Designing a minibinder against a DapH/DapD/GlmU-related protein

The target is a bacterial DapH/DapD/GlmU-related protein, or possibly one domain of it. The site lies mainly along two strands near its N-terminus and their adjoining loops.

Target sequence: MNHPVVLRTLRPSAEIAIGEDVGISGASICAATSITIGDGTLLGANVSIVDTDFHPIESAARRYSSMPDPSEHDKVTIGPNVFIGTNTIVLKGSSIGEGSVVGAGSVIKGKFPPRSIIAGNPARVIRQFSVGDSTAHEHRVDQVGER

Starting binder, 94 residues: DLDAAVTLVLLRDDANNFVARITVPAVDIEGVHTFRIKTKSGTELPIAVDVFKADDDEEPFRIFINGEEVTGSLKNVEVVKNDDGSYTVTITLN

This is the structural model for those sequences.
Amino acid sequence: MNHPVVLRTLRPSAEIAIGEDVGISGASICAATSITIGDGTLLGANVSIVDTDFHPIESAARRYSSMPDPSEHDKVTIGPNVFIGTNTIVLKGSSIGEGSVVGAGSVIKGKFPPRSIIAGNPARVIRQFSVGDSTAHEHRVDQVGER
Amino acid sequence: DLDAAVTLVLLRDDANNFVARITVPAVDIEGVHTFRIKTKSGTELPIAVDVFKADDDEEPFRIFINGEEVTGSLKNVEVVKNDDGSYTVTITLN
């Protein structure tokens, strides 16, 4: 199904950077500061990425409050070769390390390491797996006698 | 609020051209809004939308692709002023 990819900048100097070979199946990306998506990352359908709360959390008149002041800590960084499942929401200040997989319907808040399976609302690391950067560790020379 | 955002929609038209459709809202959000998209070949395609206050009969923005202004081009750029006072700019990128 064709879902549009919608990118929004909410303030001057806000930036959205999308790396090469990124697959996006209809996502909404709204930046008040900075959102970066690394090369080769895949975003499932209806993924939402935001780097702001849009309104202050501690406001008595929230509907009429201005958007919170931006902070360097609010930026969102999605690493390269990440898979983000359908209907996932990524919240301000989050980072997802390279090669990680996020289960569908997750709510991401916080910093997540590379090469991890991440899921839930709130999301947690389910496990980390080792996928080496070097193919030498994945290319085994056949060894007589050991195997 | 999302109604006060510069919006970029990336799509393919019926002829399979790569198209950027930019909406500049009717409210003032003065300053430069930047989208940096890398193409499949790895070439960076920076799109900058400079929003400013303009006289009543002037468009309150300029759009730059790779540092070159594309607003005012008649060939690959279509500008529509919407009923709510916002602007929709359609840019065919090939």

Binder strand 1 forms backbone hydrogen bonds with target L7 and T9, while binder strand 3 pairs with the target from S13 to I18. All substitutions are in the binder. Every structure and every shift in binding described here is a computational prediction, untested by experiment.

Q: Binder L8 pairs with and rests against target L7, while binder H33 hydrogen-bonds to target T9 and touches target R11 and P12. What does L8I+H33Y do?

A: It ranks about the same and is not kept. I8 retains only the backbone bond, and Y33 retains the packing without the hydrogen bond. Backbone bonds from binder V32 and T34 to target S13 and I16 also disappear. The contacts do not explain why these losses cost so little.

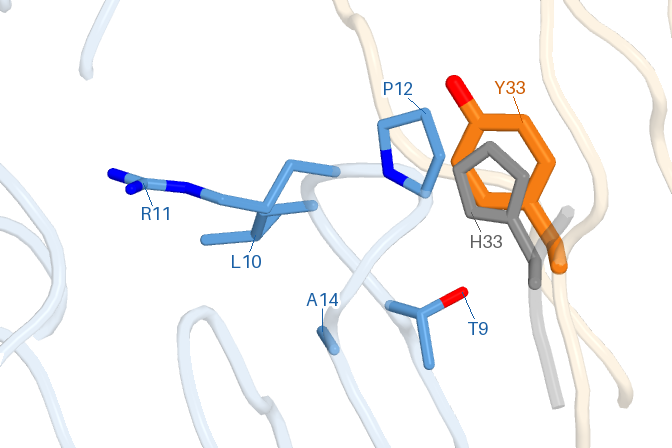
H33Y beside target T9, R11 and P12, with the old side chain gray, the new one orange and target residues blue. The close-ups each come from a single predicted structure, whose polar contacts are dashed; some don't hold up in repeat predictions, and the text doesn't count them.

Q: Binder V9 grazes target P4, V5 and V6, and binder T39 just reaches target E20. How does V9F+T39V fare?

A: It ranks worse, and the model cannot place the binder reliably. Phenylalanine may be too bulky there, or the threonine hydroxyl may matter.

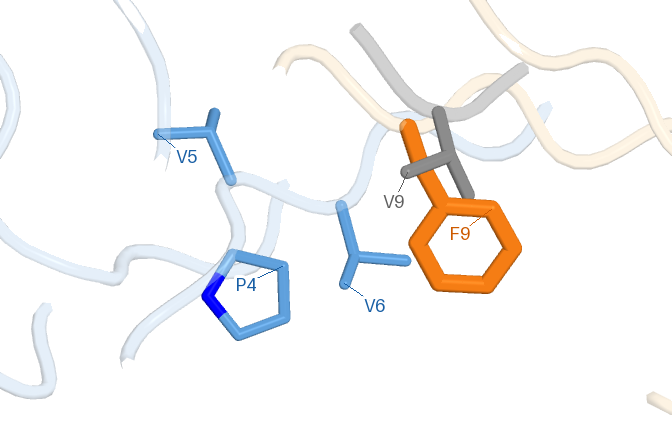
V9F near target P4, V5 and V6.

Q: Binder L2 lies against target R8, C30 and F54, and binder F35 against target L7, R8, T9 and I16. Binder V49 has no consistent target partner. What about L2D+F35L+V49L?

A: Binding is predicted to be severely impaired, with no dependable bound arrangement. Losing an aromatic ring and turning a leucine into an acid could both weaken hydrophobic packing, though their effects cannot be separated.

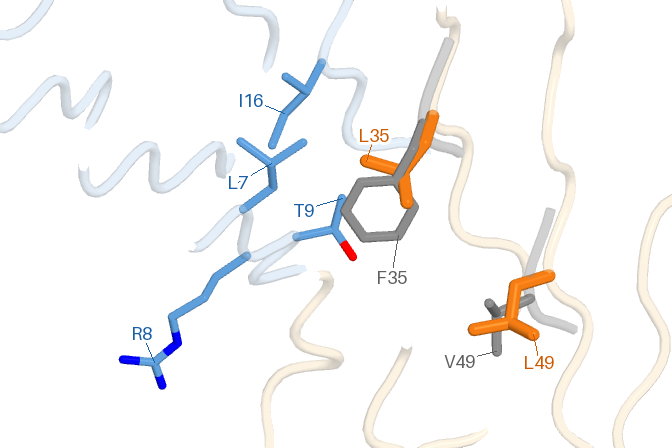
F35L+V49L with target L7, R8, T9 and I16.

Q: In a binder loop, I29 makes no lasting target contact and E30 brushes target P12. What follows from I29L+E30S?

A: This variant ranks better and becomes the running best. L29 lightly touches target L10 and P12, and S30 still brushes that proline. Such faint contacts explain little, but the loop leading into binder strand 3 may sit more comfortably.

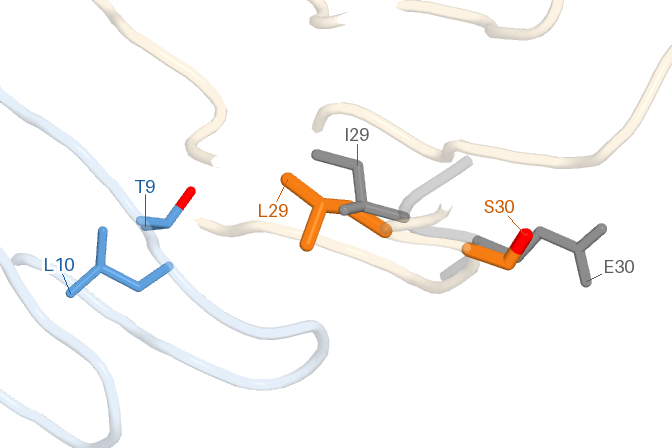
I29L+E30S near target T9 and L10.

Q: Binder D1 has no steady partner, L8 pairs with target L7, and the backbone of binder G42 bonds to target E20. What happens with D1S+L8P+G42S?

A: The complex is predicted to be strongly destabilized, and its geometry becomes uncertain. Proline is the natural suspect, since it lacks the amide hydrogen used in strand pairing, but the other substitutions may contribute.

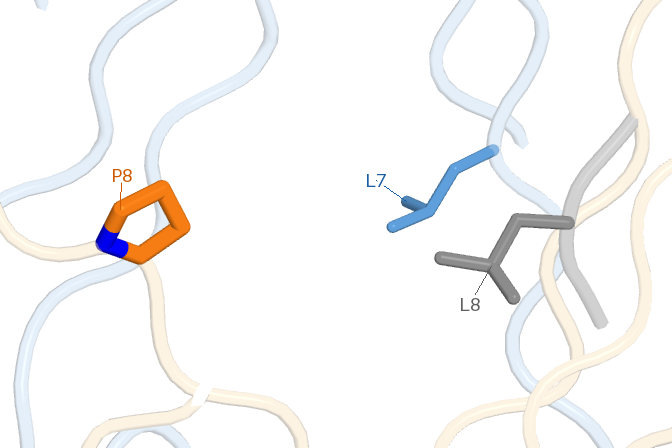
L8P beside target L7, with the variant overlaid on the earlier design's pose.

Q: Binder V9 now rests on target V6, and binder L10 pairs with target V5. Where does V9R+L10I rank?

A: It ranks worse. Both contacts survive, but R9 sits close to target R8, so repulsion between positive charges is a plausible cause.

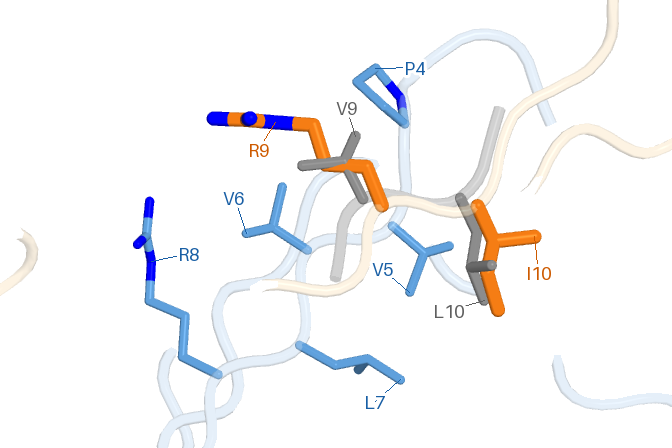
V9R+L10I along target P4 through R8.

Q: Binder R12 grazes target N2, and binder F35 covers target L7, T9 and I16. Binder K38 pairs with target I18 and touches target G19 and E20. What comes of R12H+F35K+K38S?

A: It ranks far worse, and no reliable placement emerges. Lysine at position 35 would bring a charge into a largely nonpolar patch, while serine at 38 would offer less packing. Either could be costly.

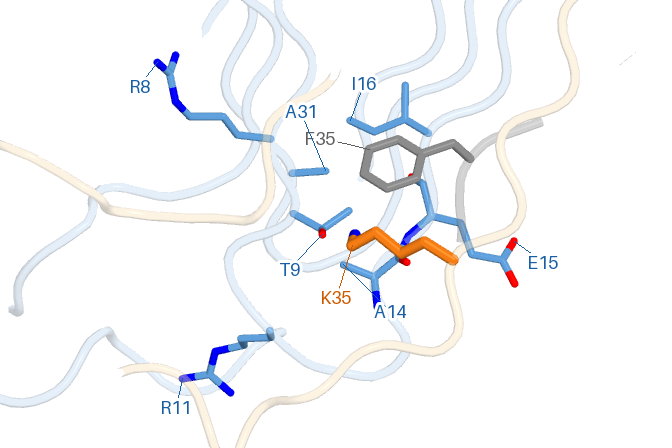
F35K near target T9, A14 and I16, with the variant overlaid on the earlier design's pose.

Q: Binder L2 now touches target F54, while binder D1 and F18 have no regular target partners. What is the effect of D1S+L2P+F18L?

A: It is predicted to improve binding, and all three substitutions join the running best. None of the new residues holds a steady target contact here, so the interface offers no explanation. The benefit may lie in the binder's own conformation.

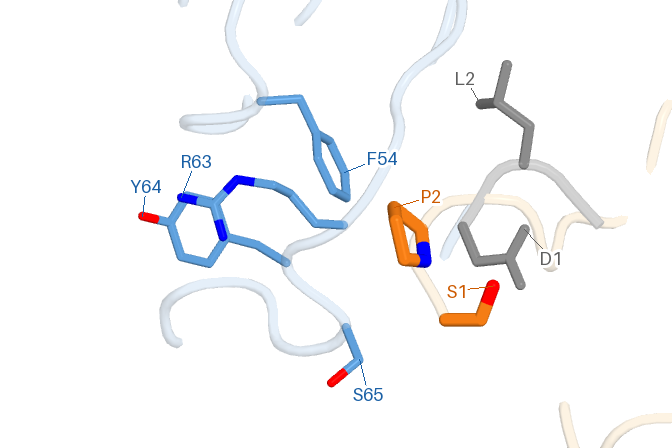
D1S+L2P with target F54, R63, Y64 and S65, the old binder overlaid on the new pose.

Q: Binder A5 sits against target R8 and L10, and binder T7 also touches that arginine. How does A5E+T7D turn out?

A: It ranks far worse, although both acids form salt bridges with target R8. Position 5 loses target L10, binder V9 loses target V6, and binder H33 loses a hydrogen bond to the target R11 backbone. The salt bridges may not repay the lost contacts and the cost of stripping water from two carboxylates.

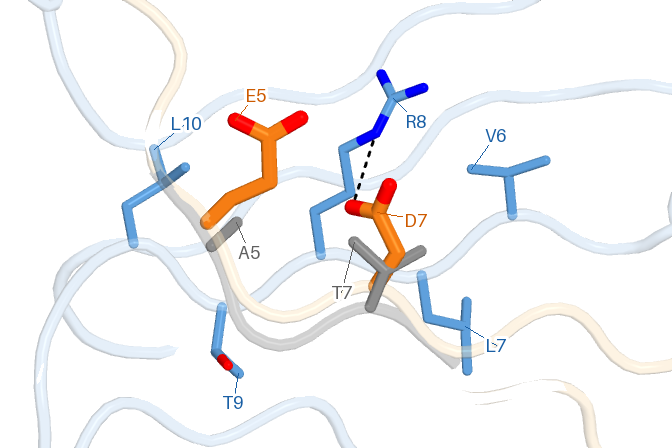
A5E+T7D around target R8, T9 and L10.

Q: Binder V6 bonds through its backbone to target T9, and binder G42 now only skims target E20. What would V6Y+G42K do?

A: The pair is predicted to impair binding greatly, leaving the binder's position unresolved. Tyrosine might crowd the paired strands, or position 42 might need glycine's backbone freedom.

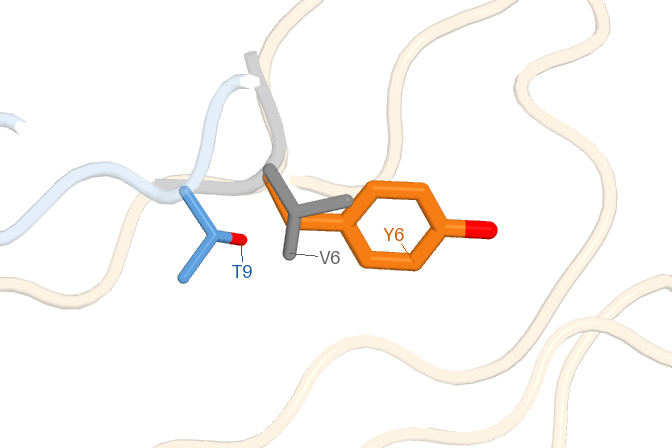
V6Y beside target T9.

Q: Binder L29 brushes target L10 and P12, and binder S30 the same proline. Binder R36 pairs with target I16 and I18, lies over target E15 and A17, and forms a salt bridge with that glutamate. What about L29I+S30E+R36K?

A: This ranks far worse. K36 keeps the same contacts, yet binder T34 loses its backbone bond to target A14 and its packing against target E15. The variant also undoes the favorable loop substitutions, so lysine cannot take the blame alone.

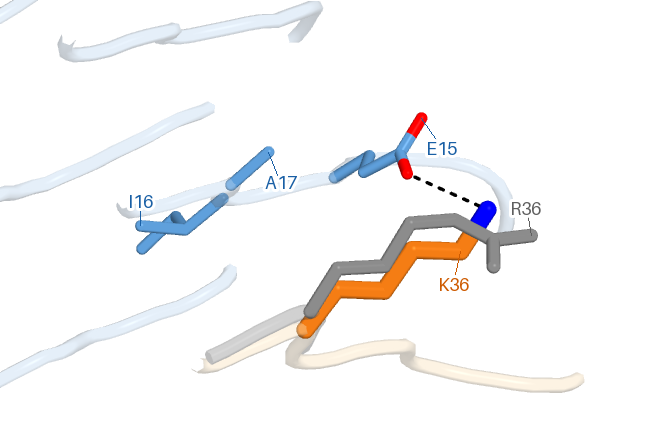
R36K with target E15, I16 and A17.

Q: Binder H33 hydrogen-bonds to target T9 and the target R11 backbone. Binder A4 and K40 graze target L10 and D21, respectively. How does A4G+H33M+K40R compare?

A: It is predicted to destabilize the complex sharply, and no trustworthy structure results. Methionine cannot reproduce histidine's hydrogen bonds, which is one likely reason, while glycine may also loosen the binder's N-terminal loop.

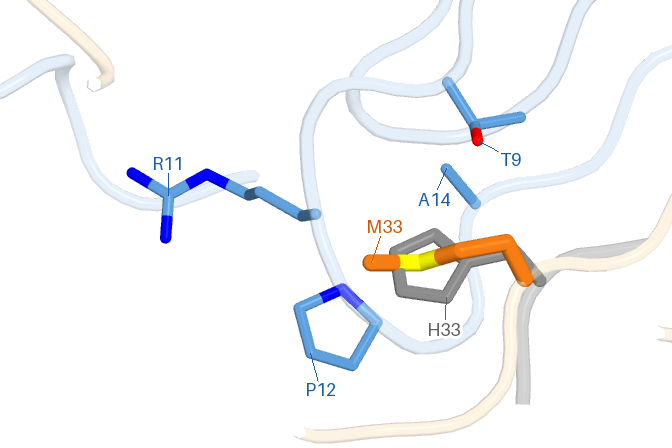
H33M near target T9, R11, P12 and A14.

Q: Binder P46 in strand 4 and F61 in strand 5 make no sustained contact with the target. What does P46V+F61Y do?

A: It ranks better and is carried forward as the running best. Neither new residue engages the target. Elsewhere, binder K38 gains a salt bridge with target D39, while binder A5 and L8 lose packing against target L10 and L7. Valine suits a strand better than proline and may steady the binder's sheet, though tyrosine could share the credit.

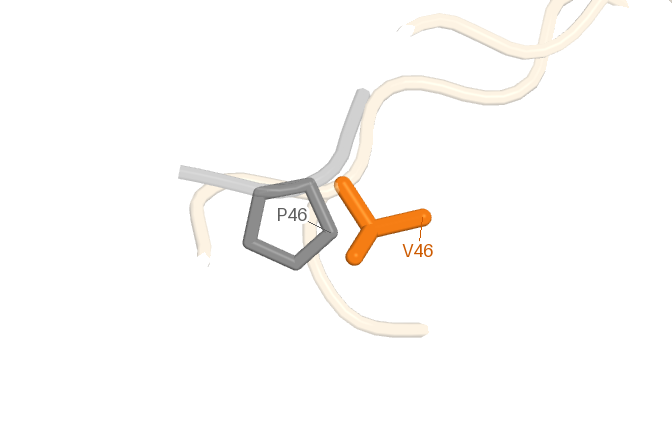
P46V, with no target residue close enough to be drawn.

Q: Binder A4 and G31 lightly touch target L10 and P12, respectively, and binder R36 holds its salt bridge with target E15. What results from A4K+G31L+R36I?

A: Predicted binding is heavily impaired, and the binder cannot be placed with confidence. Isoleucine cannot form the salt bridge, and leucine may strain a loop built around glycine.

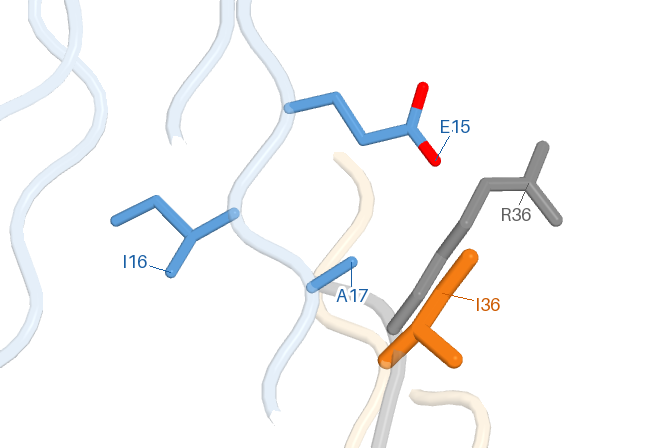
R36I with target E15, I16 and A17.

Q: Binder R12 just reaches target M1, binder V32 pairs with target S13, and binder F35 covers target L7, T9 and I16. Where does R12V+V32M+F35L land?

A: It ranks far worse. M32 keeps its backbone bond, but V12 has no steady partner and L35 misses target T9. Binder L8 regains packing against target L7, while binder V9, L11 and T34 lose contacts with target V6, P4 and A14. Both variants carrying F35L fare badly, suggesting that leucine underfills this patch, although neither tests it alone.

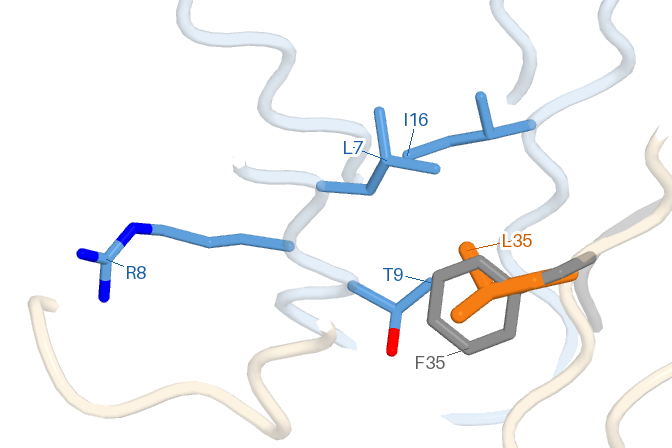
F35L among target L7, R8, T9 and I16.

Q: On either side of binder F35 and its patch, T34 pairs with target A14 and I16 and touches target E15, and binder I37 rests on target I18. What about T34Q+F35W+I37L?

A: These substitutions are predicted to destabilize the complex greatly. Yet Q34 adds a hydrogen bond to target E15, W35 adds one to the target L7 backbone, L37 keeps its packing, and binder A5 regains target L10. The contacts do not account for the result. Losing two beta-branched residues may weaken the strand, or tryptophan may fit only with strain.

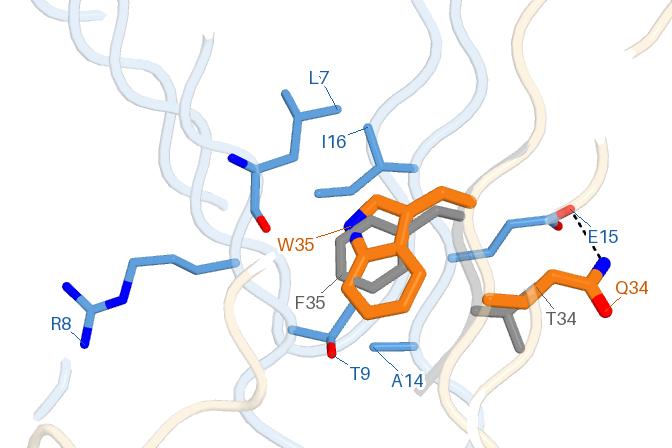
T34Q+F35W with target L7, T9, E15 and I16.

Q: In the running best, P2 rests on target F54, binder A4 grazes target L10, and binder L29 skims target T9, L10 and P12. How does P2K+A4Y+L29P fare?

A: It ranks worse. K2 loses target F54, Y4 still only grazes target L10, and P29 settles against target P12. Binder D3 gains a salt bridge with target R8, and binder A5 and L8 recover packing. The lost contact or an altered loop shape may outweigh these gains.

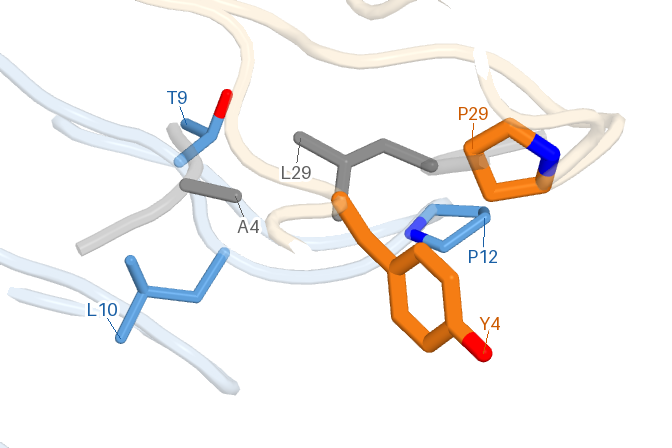
A4Y+L29P near target T9, L10 and P12.

The best design overall carries D1S+L2P+F18L+I29L+E30S+P46V+F61Y. It ranks far better than the start, and its interface is predicted with confidence.

Final sequence: SPDAAVTLVLLRDDANNLVARITVPAVDLSGVHTFRIKTKSGTELVIAVDVFKADDDEEPYRIFINGEEVTGSLKNVEVVKNDDGSYTVTITLN

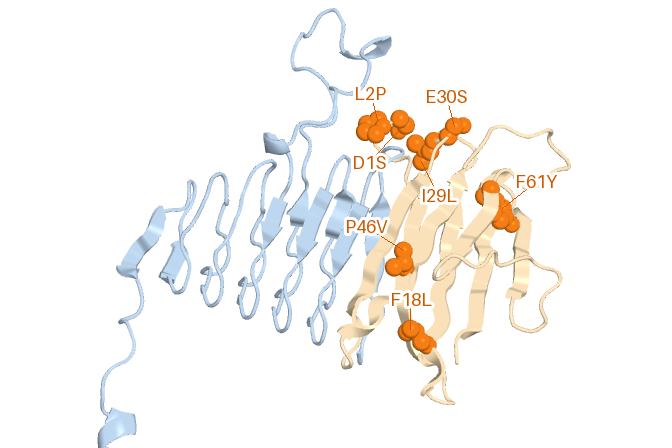
The final complex, with the target pale blue, the binder pale orange and side chains that differ from the start as orange spheres.

The predictions favor a binder that pairs two strands with this target, using the backbones of binder V6, L8 and L10 on one side and V32, T34, R36 and K38 on the other. They favor histidine at binder position 33 to hydrogen-bond with target T9 and R11, and phenylalanine at 35 to cover target L7, T9 and I16. Binder R36 and K38 supply positive charges for target E15 and D39, and beta-branched residues appear to suit binder positions 34 and 37.

Because substitutions come in groups, these preferences are inferences. The predictions argue against proline in a pairing strand, a bulky or positive residue at binder position 9, acids at both 5 and 7, and replacing F35 with leucine, lysine or tryptophan. Extra salt bridges and hydrogen bonds do not ensure a better rank. The predicted gains come from adjusting the binder's loops and supporting strands while leaving its pairing residues intact.